# Mutating a minibinder against a lactoylglutathione lyase family protein

The target, an Actinomycetes lactoylglutathione lyase family protein, possibly one domain of it: MTLSLANVTIDCTDPRELAGFWTQALGWTVAFDFDGEFVMLSSPGTGSGNGTSLSLQRVTEPRSGKNRVHMDFAADDRVAEVRRLVGLGATELAGHKGPGLTWTVLADPEGNEFCVAQHD

The starting design, a 94-residue minibinder: GTLRYVKSKKYAGLTIEELEKRIEKYQKKALAAIDKGELSKVTDDEVEANILLVQQKFANVLKRNGHPDPIAMRNLKNAVYVYNEYEAYLESLQ

Co-folded model of the target and the binder:
């Protein structure tokens, strides 16, 4: 028996604005909006809540230092997705290439870093 | 659909523990009804109560802890699921 990932919470200054980026980035929807203090995003068509959610929680302290968590996303066309994500408000930080894989490091509008990877 | 926070004082006097007990009762009934195809046995008032109870508990947990806990997240996901299934059920009656 192993763990399953139920939810990831990102602390941020403006959950509703950050939700605008991530819903468009992932093609997900806002499932729950608690007065802009906590916003839960989920993939369309997930059933009894057994899919993974991405939640955004307002915090008062500013972000400092390096992210302790880093999400990786797969893309069929990395270059096209990076261009699209930059148009949505992401910042492109770096490009990398390894065995059978090319990936780009980006930051979301709140500065949280994530990767978009394409399998060769 | 989106389940949005609705400001209400209806359950504001209940403790987290009292809220949990009521949520578990409503969610157990609603989830069983979905599983058995028996949403005709669930009422508008019961779905509304579940939403208001979960929202109140979520608010209280956030205030106490500064973040939700796994049970609050499960309550929330179940409330969203029940809400969406009940809306679909009502639409099927038209």
């Amino acid at each position: 028996m192993t763990l399953s990932l139920a939810n990831v919470t990102i602390d941020c200054t403006d959950p509703r604005e950050l939700a605008g980026f991530w819903t468009q980035a992932l093609g997900w929807t806002v499932a729950f909006d608690f007065d802009g203090e906590f916003v839960m995003l989920s993939s369309p068509g997930t059933g009894s809540g057994n899919g993974t959610s991405l939640s955004l929680q307002r915090v008062t302290e500013p972000r400092s230092g390096k992210n302790r968590v880093h999400m990786d996303f797969a893309a069929d066309d990395r270059v096209a997705e990076v261009r699209r994500l930059v148009g949505l408000g992401a910042t492109e930080l770096a490009g990398h290439k390894g065995p059978g894989l090319t990936w780009t490091v980006l930051a979301d509008p709140e500065g949280n870093e994530f990767c978009v990877a394409q399998h060769d | 659909g989106t389940l949005r926070y609705v400001k209400s004082k209806k359950y504001a006097g209940l403790t987290i523990e009292e809220l949990e007990k009521r949520i578990e009762k409503y969610q157990k009934k609603a989830l069983a009804a979905i599983d058995k195809g028996e949403l005709s046995k669930v009422t508008d008032d019961e779905v509304e109560a579940n939403i208001l109870l979960v929202q109140q508990k979520f608010a209280n947990v956030l205030k106490r802890n500064g973040h939700p806990d796994p049970i609050a997240m499960r309550n929330l996901k179940n409330a969203v699921y029940v809400y969406n299934e009940y809306e679909a059920y009502l639409e099927s009656l038209q």

The site was a set of target strands displaying F32, F34, F38 and M40, with a G47–G51 loop nearby. The binder's N-terminal segment made backbone hydrogen bonds with target A31 and D33. Its helix 2 covered the phenylalanines, the following loop reached target F38 and Q57, and helix 3 lay over target M40 and the glycine-rich loop.

All structures and outcomes here were predicted computationally, with no experimental check. Each design was made from, and compared with, the best so far, called the current lead. Mutations always refer to the binder.

## Q55N, G66M and P68A

Following Q55N, G66M and P68A, the binder was predicted to bind about as tightly as the starting design, which remained the current lead. The shorter N55 in helix 2 only grazed target F32. In the loop, A68 still packed against target F38, and M66 kept the hydrogen bond to target Q57, which needs only the binder's backbone.

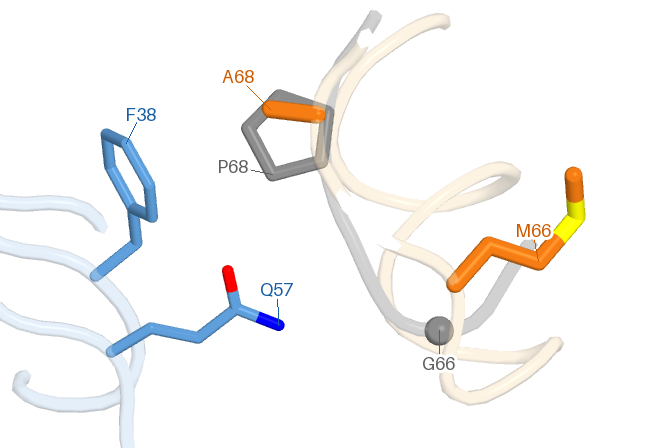
P68A and G66M near target F38 and Q57, with old side chains gray, new ones orange and target residues blue. Each close-up shows one of several predicted models, with close polar atoms joined by dashes; the discussion ignores those that don't recur across predictions.

## T2L, L62V and K77N

In the presence of T2L, L62V and K77N, predicted binding appeared diminished, and the complex could not be modelled reliably. T2 had hydrogen-bonded to target V30, and L62 had covered target F34. From helix 3, K77 had hydrogen-bonded to target S53 and the backbone of A6 and G51. Asparagine may be too short for that job, but any of the mutations could have contributed.

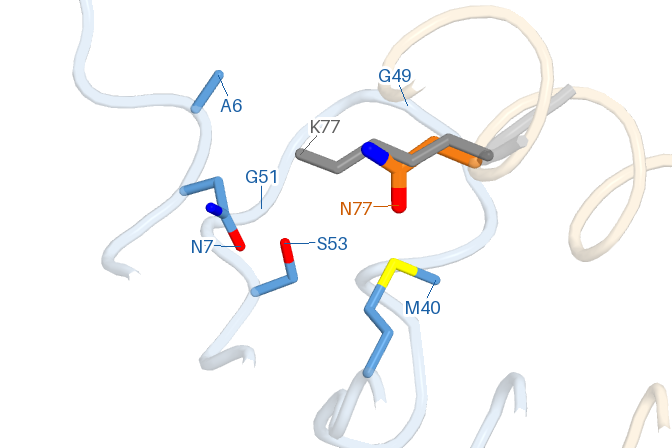
K77N with target A6, N7, M40, G49, G51 and S53.

## L76T

A first look at L76T suggested that it helped predicted binding, and it entered the current lead. In helix 3, leucine had packed against target F32 and M40, whereas threonine kept only F32. Losing a contact does not explain a gain, though threonine's branching near the backbone may have suited the space.

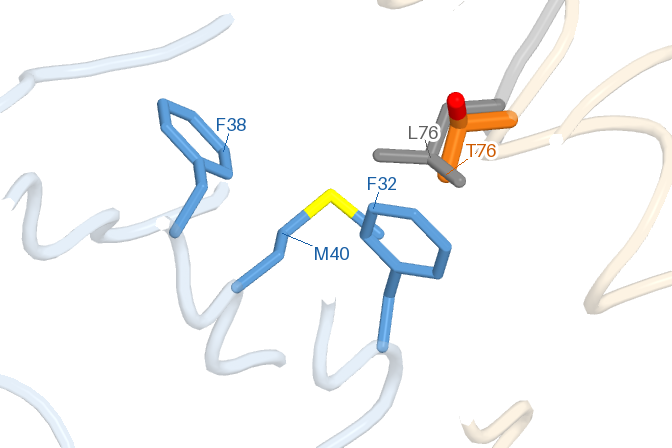
L76T beside target F32, F38 and M40.

## T2V, K77S and Y81A

T2V, K77S and Y81A were likely a large setback for predicted binding, leaving the binder's placement uncertain. Together they removed the hydroxyl beside target V30, the lysine's long polar reach and the helix 3 ring that had rested on target G47 and S48. Their separate costs were unknown.

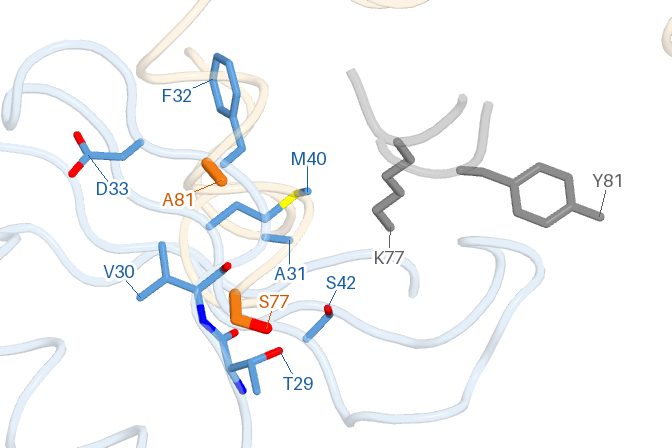
K77S and Y81A laid onto the earlier pose, with target T29–D33, M40 and S42.

## L3M, L62M and H67R

With L3M, L62M and H67R, the binder was expected to bind more tightly, and all three were carried forward. M3 preserved the backbone bonds to target A31 and D33 and the packing on F32. M62 still covered target F34, while R67, like the histidine, only brushed target Q57.

Elsewhere, binder Y5 left target D35 and joined Q55 in packing on target F32, and T76 reached target M40. Flexible methionines may have let the surfaces settle together, although no mutation was tested alone.

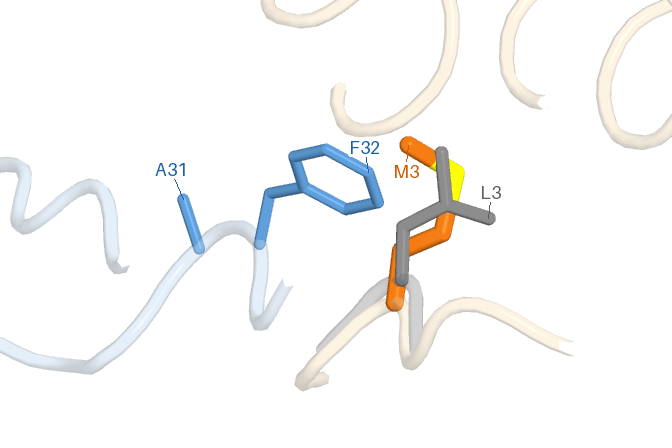
L3M beside target A31 and F32.

## T76I

In the presence of T76I, predicted binding appeared unaffected, and the current lead kept threonine. Both side chains packed against target F32 and M40. Isoleucine shares threonine's branching at the beta carbon, so shape probably mattered more here than the hydroxyl.

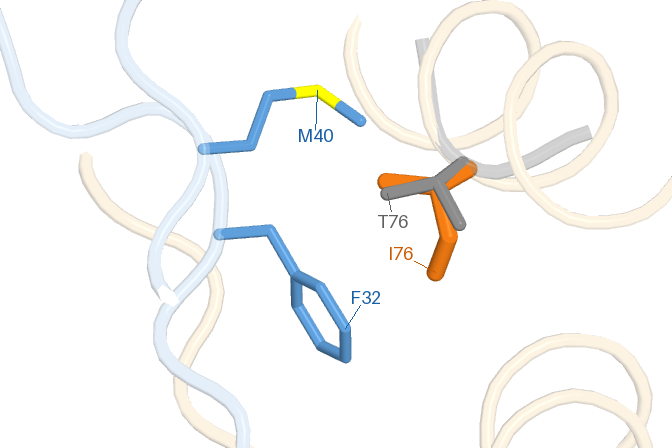
T76I beside target F32 and M40.

## G66W, K77L and V80T

At a glance, G66W, K77L and V80T seemed to hurt predicted binding. W66 kept the backbone bond to target Q57, and T80 added a hydrogen bond to the backbone of target A31 while still packing there. L77 stayed against target M40 but lost the lysine's packing on G49 and its bonds to A6, G51 and S53. A hydrocarbon side chain cannot donate hydrogen bonds, making this a plausible, though not isolated, cause.

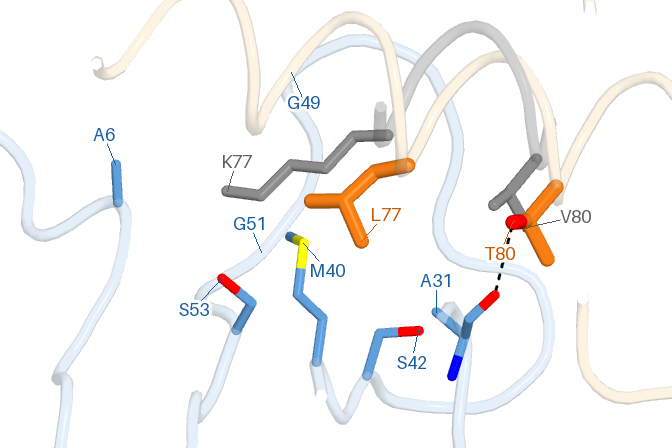
K77L and V80T with target A6, A31, M40, S42, G49, G51 and S53.

## M73S

M73S was likely a major setback, with much weaker predicted binding and no dependable model of the complex. The methionine had extended from helix 3 to target N7, F38 and M40. Short, polar serine presumably left that largely hydrophobic patch unfilled.

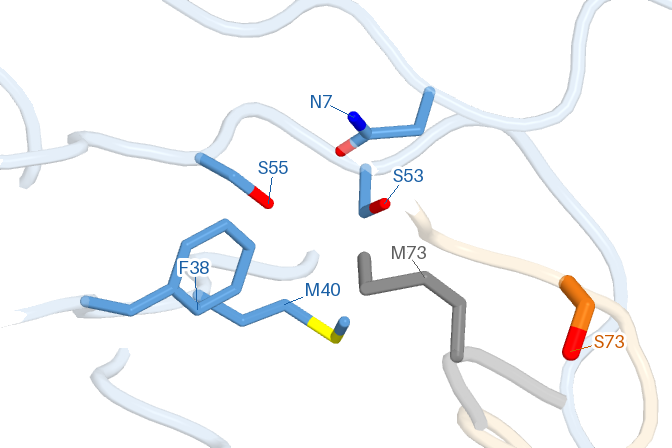
M73S with target N7, F38, M40, S53 and S55.

## R4K, F58V and P68L

Following R4K, F58V and P68L, the binder was predicted to bind far less tightly. R4, initially salt-bridged to target D33, by now only skimmed it, as did K4. L68 kept target F38. In helix 2, however, F58 had spanned target F32, F34 and F38, and valine reached only F34. Binder M62 also moved from target F34 to Q57, Y5 left target F32, and K77 lost target S53, suggesting a wider loosening.

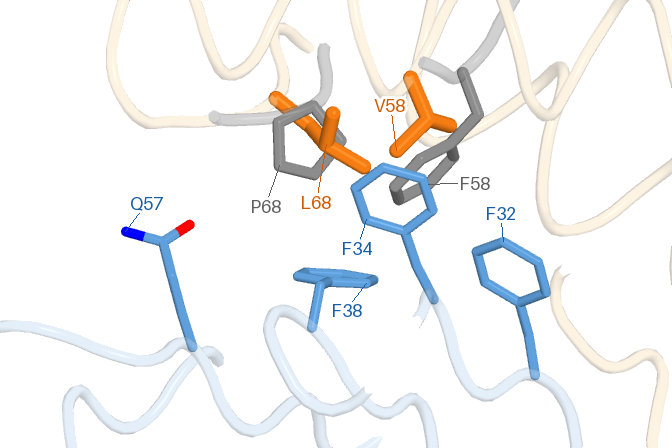
F58V and P68L with target F32, F34, F38 and Q57.

## Y5A, A59W and N78D

With Y5A, A59W and N78D present, predicted binding appeared greatly diminished. A5 kept the backbone bond to target D33 and contact with F34, but lost F32. W59 packed on target F34 while binder M62 lost it, perhaps crowded out by the large ring. In helix 3, D78 gave up the asparagine's faint contact with target G49.

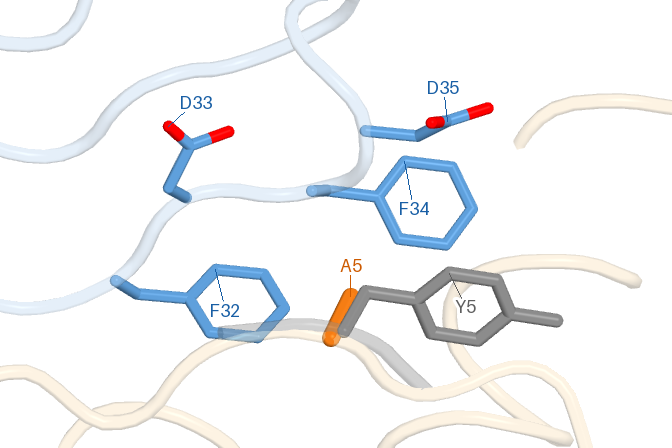
Y5A beside target F32, D33, F34 and D35.

## R4F, Y5K and V80L

On a quick reading, R4F, Y5K and V80L seemed to hurt predicted binding badly. F4 packed on target F32, and L80 stayed on target A31. K5, though, lost the tyrosine's packing on target F32 and F34 and its backbone bond to D33. Binder M3 also lost target A31 and F32. Replacing an aromatic ring with a charge may have unsettled the N-terminal segment.

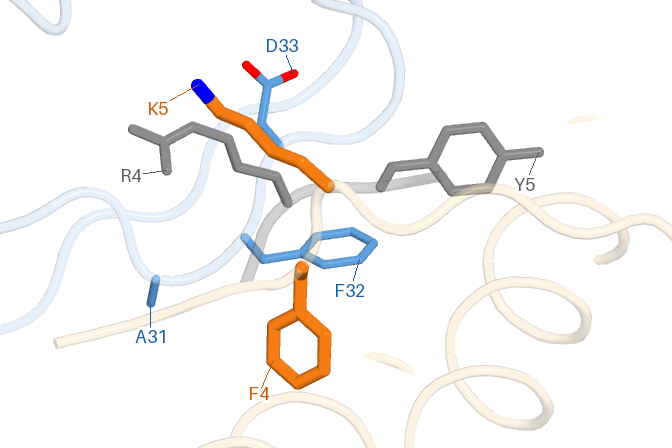
Y5K and R4F near target A31, F32 and D33, with the old binder laid onto the new pose.

## F58L, R67F and M73D

F58L, R67F and M73D were likely a severe setback for predicted binding, and no trustworthy arrangement emerged. R67 had contributed little direct contact, but F58 and M73 had both covered target F38. Losing a ring while bringing a negative charge to this hydrophobic surface was probably costly.

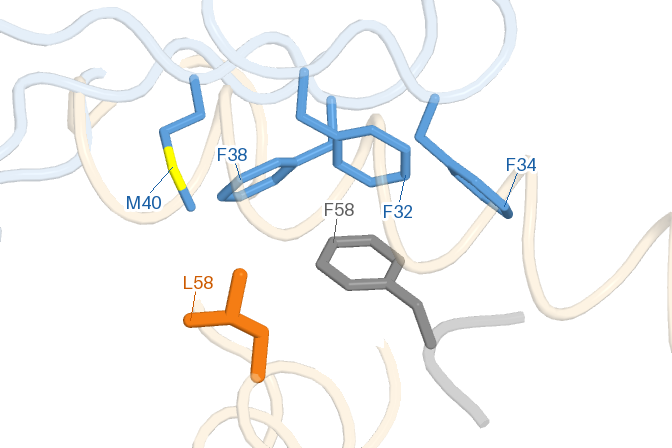
F58L laid onto the earlier pose, with target F32, F34, F38 and M40.

## R67Q, M73G and K77E

After R67Q, M73G and K77E, the binder was expected to bind much less tightly, and its position was unresolved. Glycine removed the side chain covering target N7, F38 and M40, and can also destabilize a helix. Glutamate could not replace lysine as a donor to target backbone carbonyls. Since M73S alone had been so damaging, position 73 might have accounted for the result.

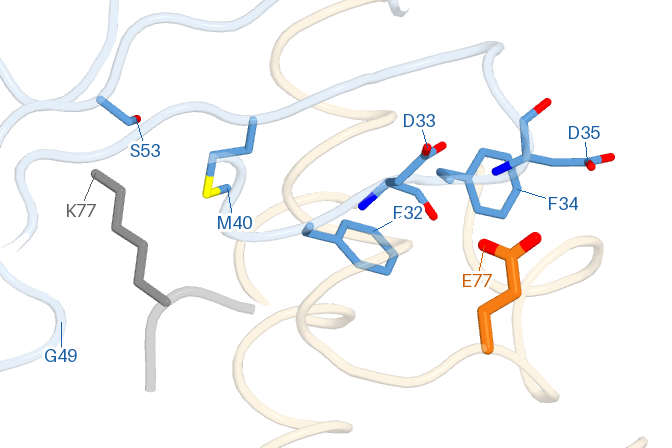
K77E laid onto the earlier pose, with target F32–D35, M40, G49 and S53.

## R67P, P68L and T76A

In the presence of R67P, P68L and T76A, modelled binding appeared sharply diminished. P67 lost the light touch on target Q57, L68 kept target F38, and A76 retained target F32 but not M40. Binder Y5 and Q55 also slipped off target F32. Moving the proline may have reshaped the loop, or alanine may have been too small.

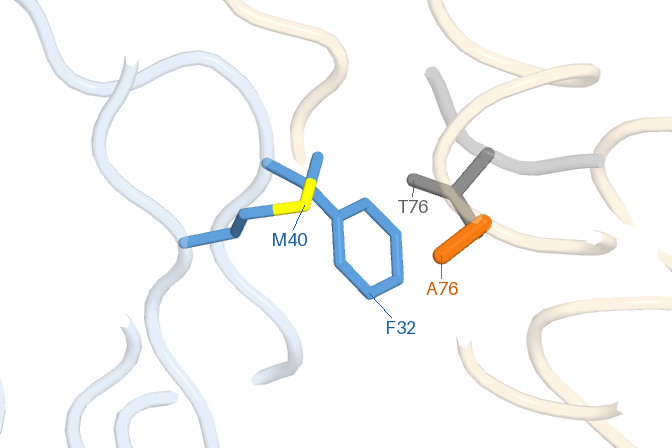
T76A beside target F32 and M40.

## T76Y

A brief look at T76Y suggested that it hurt predicted binding greatly. Tyrosine packed on target F32 but lost M40. Binder M3 lost both its packing on target F32 and its backbone bonds to A31 and D33. The ring was probably too bulky, so a mutation in helix 3 displaced a residue distant in sequence.

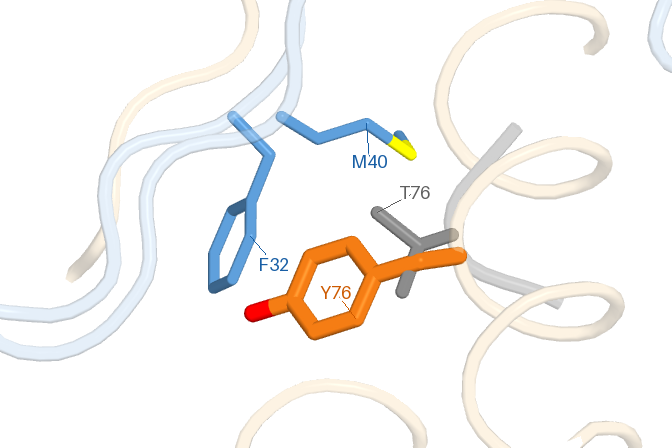
T76Y beside target F32 and M40.

## Q55I, F58A and K77S

Q55I, F58A and K77S were likely a large setback for predicted binding. I55 and A58 both packed on target F32, but position 58 lost F34 and F38. S77 made only glancing contacts in place of the lysine's hydrogen bonds. The binder shifted, breaking the bonds from T2 to target V30 and from M3 to target A31, perhaps because both helices had lost support.

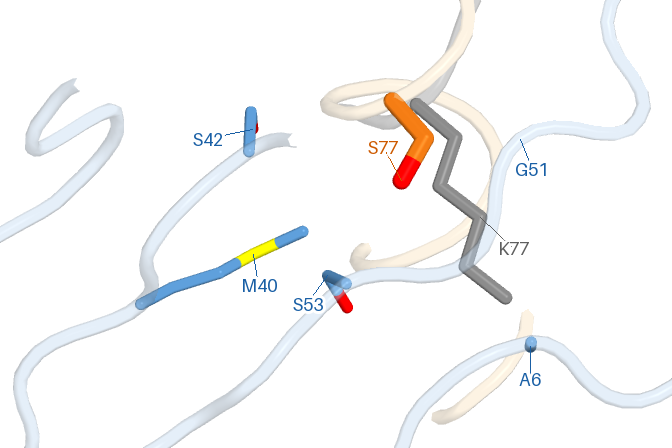
K77S near target A6, M40, S42, G51 and S53, with the old binder laid onto the new pose.

## G1S, R4Y and R74Q

Following G1S, R4Y and R74Q, the binder was predicted to bind more tightly and became the current lead. S1, like glycine, only grazed target V30 and A31. Y4 packed against target D33, which arginine had merely skimmed. In helix 3, R74 had no lasting target contact, whereas Q74 hydrogen-bonded to the backbone of target G49. Either new contact could have helped, and glycine's exposed backbone suits an amide partner.

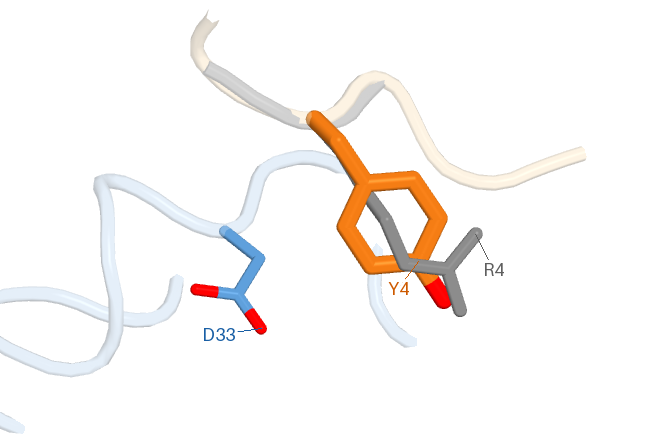
R4Y beside target D33.

## F58V

With F58V alone, predicted binding appeared drastically diminished. Valine made no persistent target contact where phenylalanine had bridged target F32, F34 and F38. Binder T2 also lost target V30, and M3 lost its bond to target A31. The ring thus seemed to steady the interface well beyond its own neighbors.

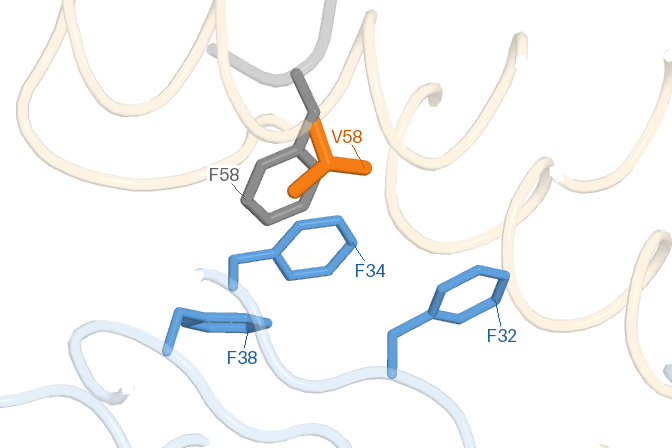
F58V among target F32, F34 and F38.

## R67S

At first pass, R67S seemed neutral for predicted binding and was not kept. Arginine had brushed target D11 and Q57. Serine hydrogen-bonded to target Q57, but binder G66 lost its own bond there, so the exchange may have cancelled out.

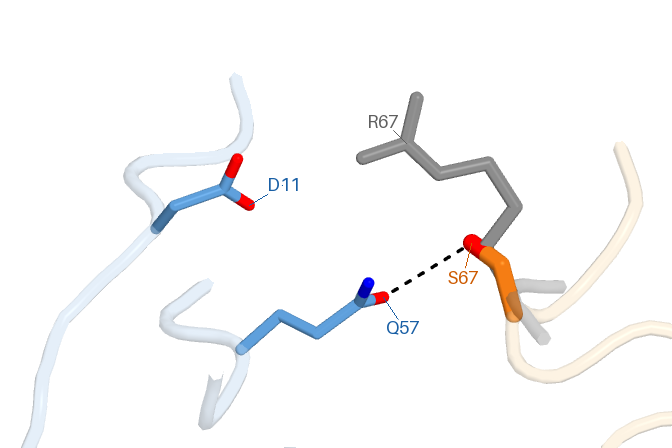
R67S near target D11 and Q57.

## The final design

The best design overall carried G1S, L3M, R4Y, L62M, H67R, R74Q and L76T. It was predicted to bind far better than the starting design, with a confidently modelled interface.

Its sequence: STMYYVKSKKYAGLTIEELEKRIEKYQKKALAAIDKGELSKVTDDEVEANILLVQQKFANVMKRNGRPDPIAMQNTKNAVYVYNEYEAYLESLQ

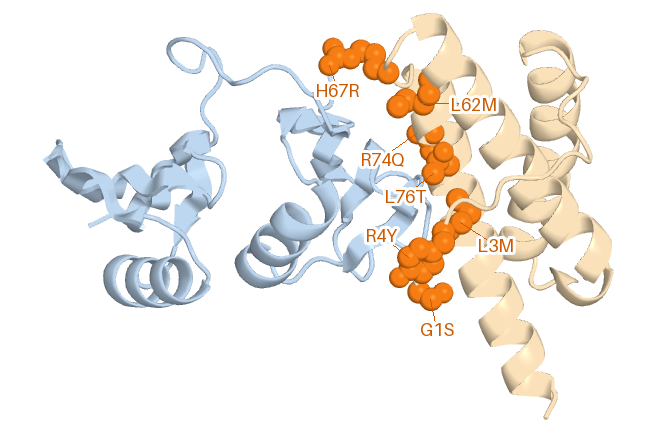
The final complex, with the target pale blue, the binder pale orange and side chains that differ from the start as orange spheres.

## What this target wants from a binder

The predictions favored thorough coverage of target F32, F34, F38 and M40. The clearest evidence supported an aromatic ring at binder position 58 and a long hydrophobic side chain at 73, since shrinking either alone was very costly. Position 76 suited a modest beta-branched residue, threonine or isoleucine.

Around that core, the predictions favored backbone pairing of binder positions 3 and 5 with target A31 and D33, the ring of Y5 on target F32 and F34, and K77 as a long donor to target A6, G51 and S53. Every design replacing Y5 or K77 fared worse, though always with other mutations present. M3, Y4, M62 and Q74 likewise had support only in combination.

Loop positions 66 and 67 looked more forgiving. The choices to avoid, by these predictions, were small residues at binder positions 58 and 73, a bulky ring at 76, and probably charges on the hydrophobic patch or anything that disturbs the N-terminal backbone pairing.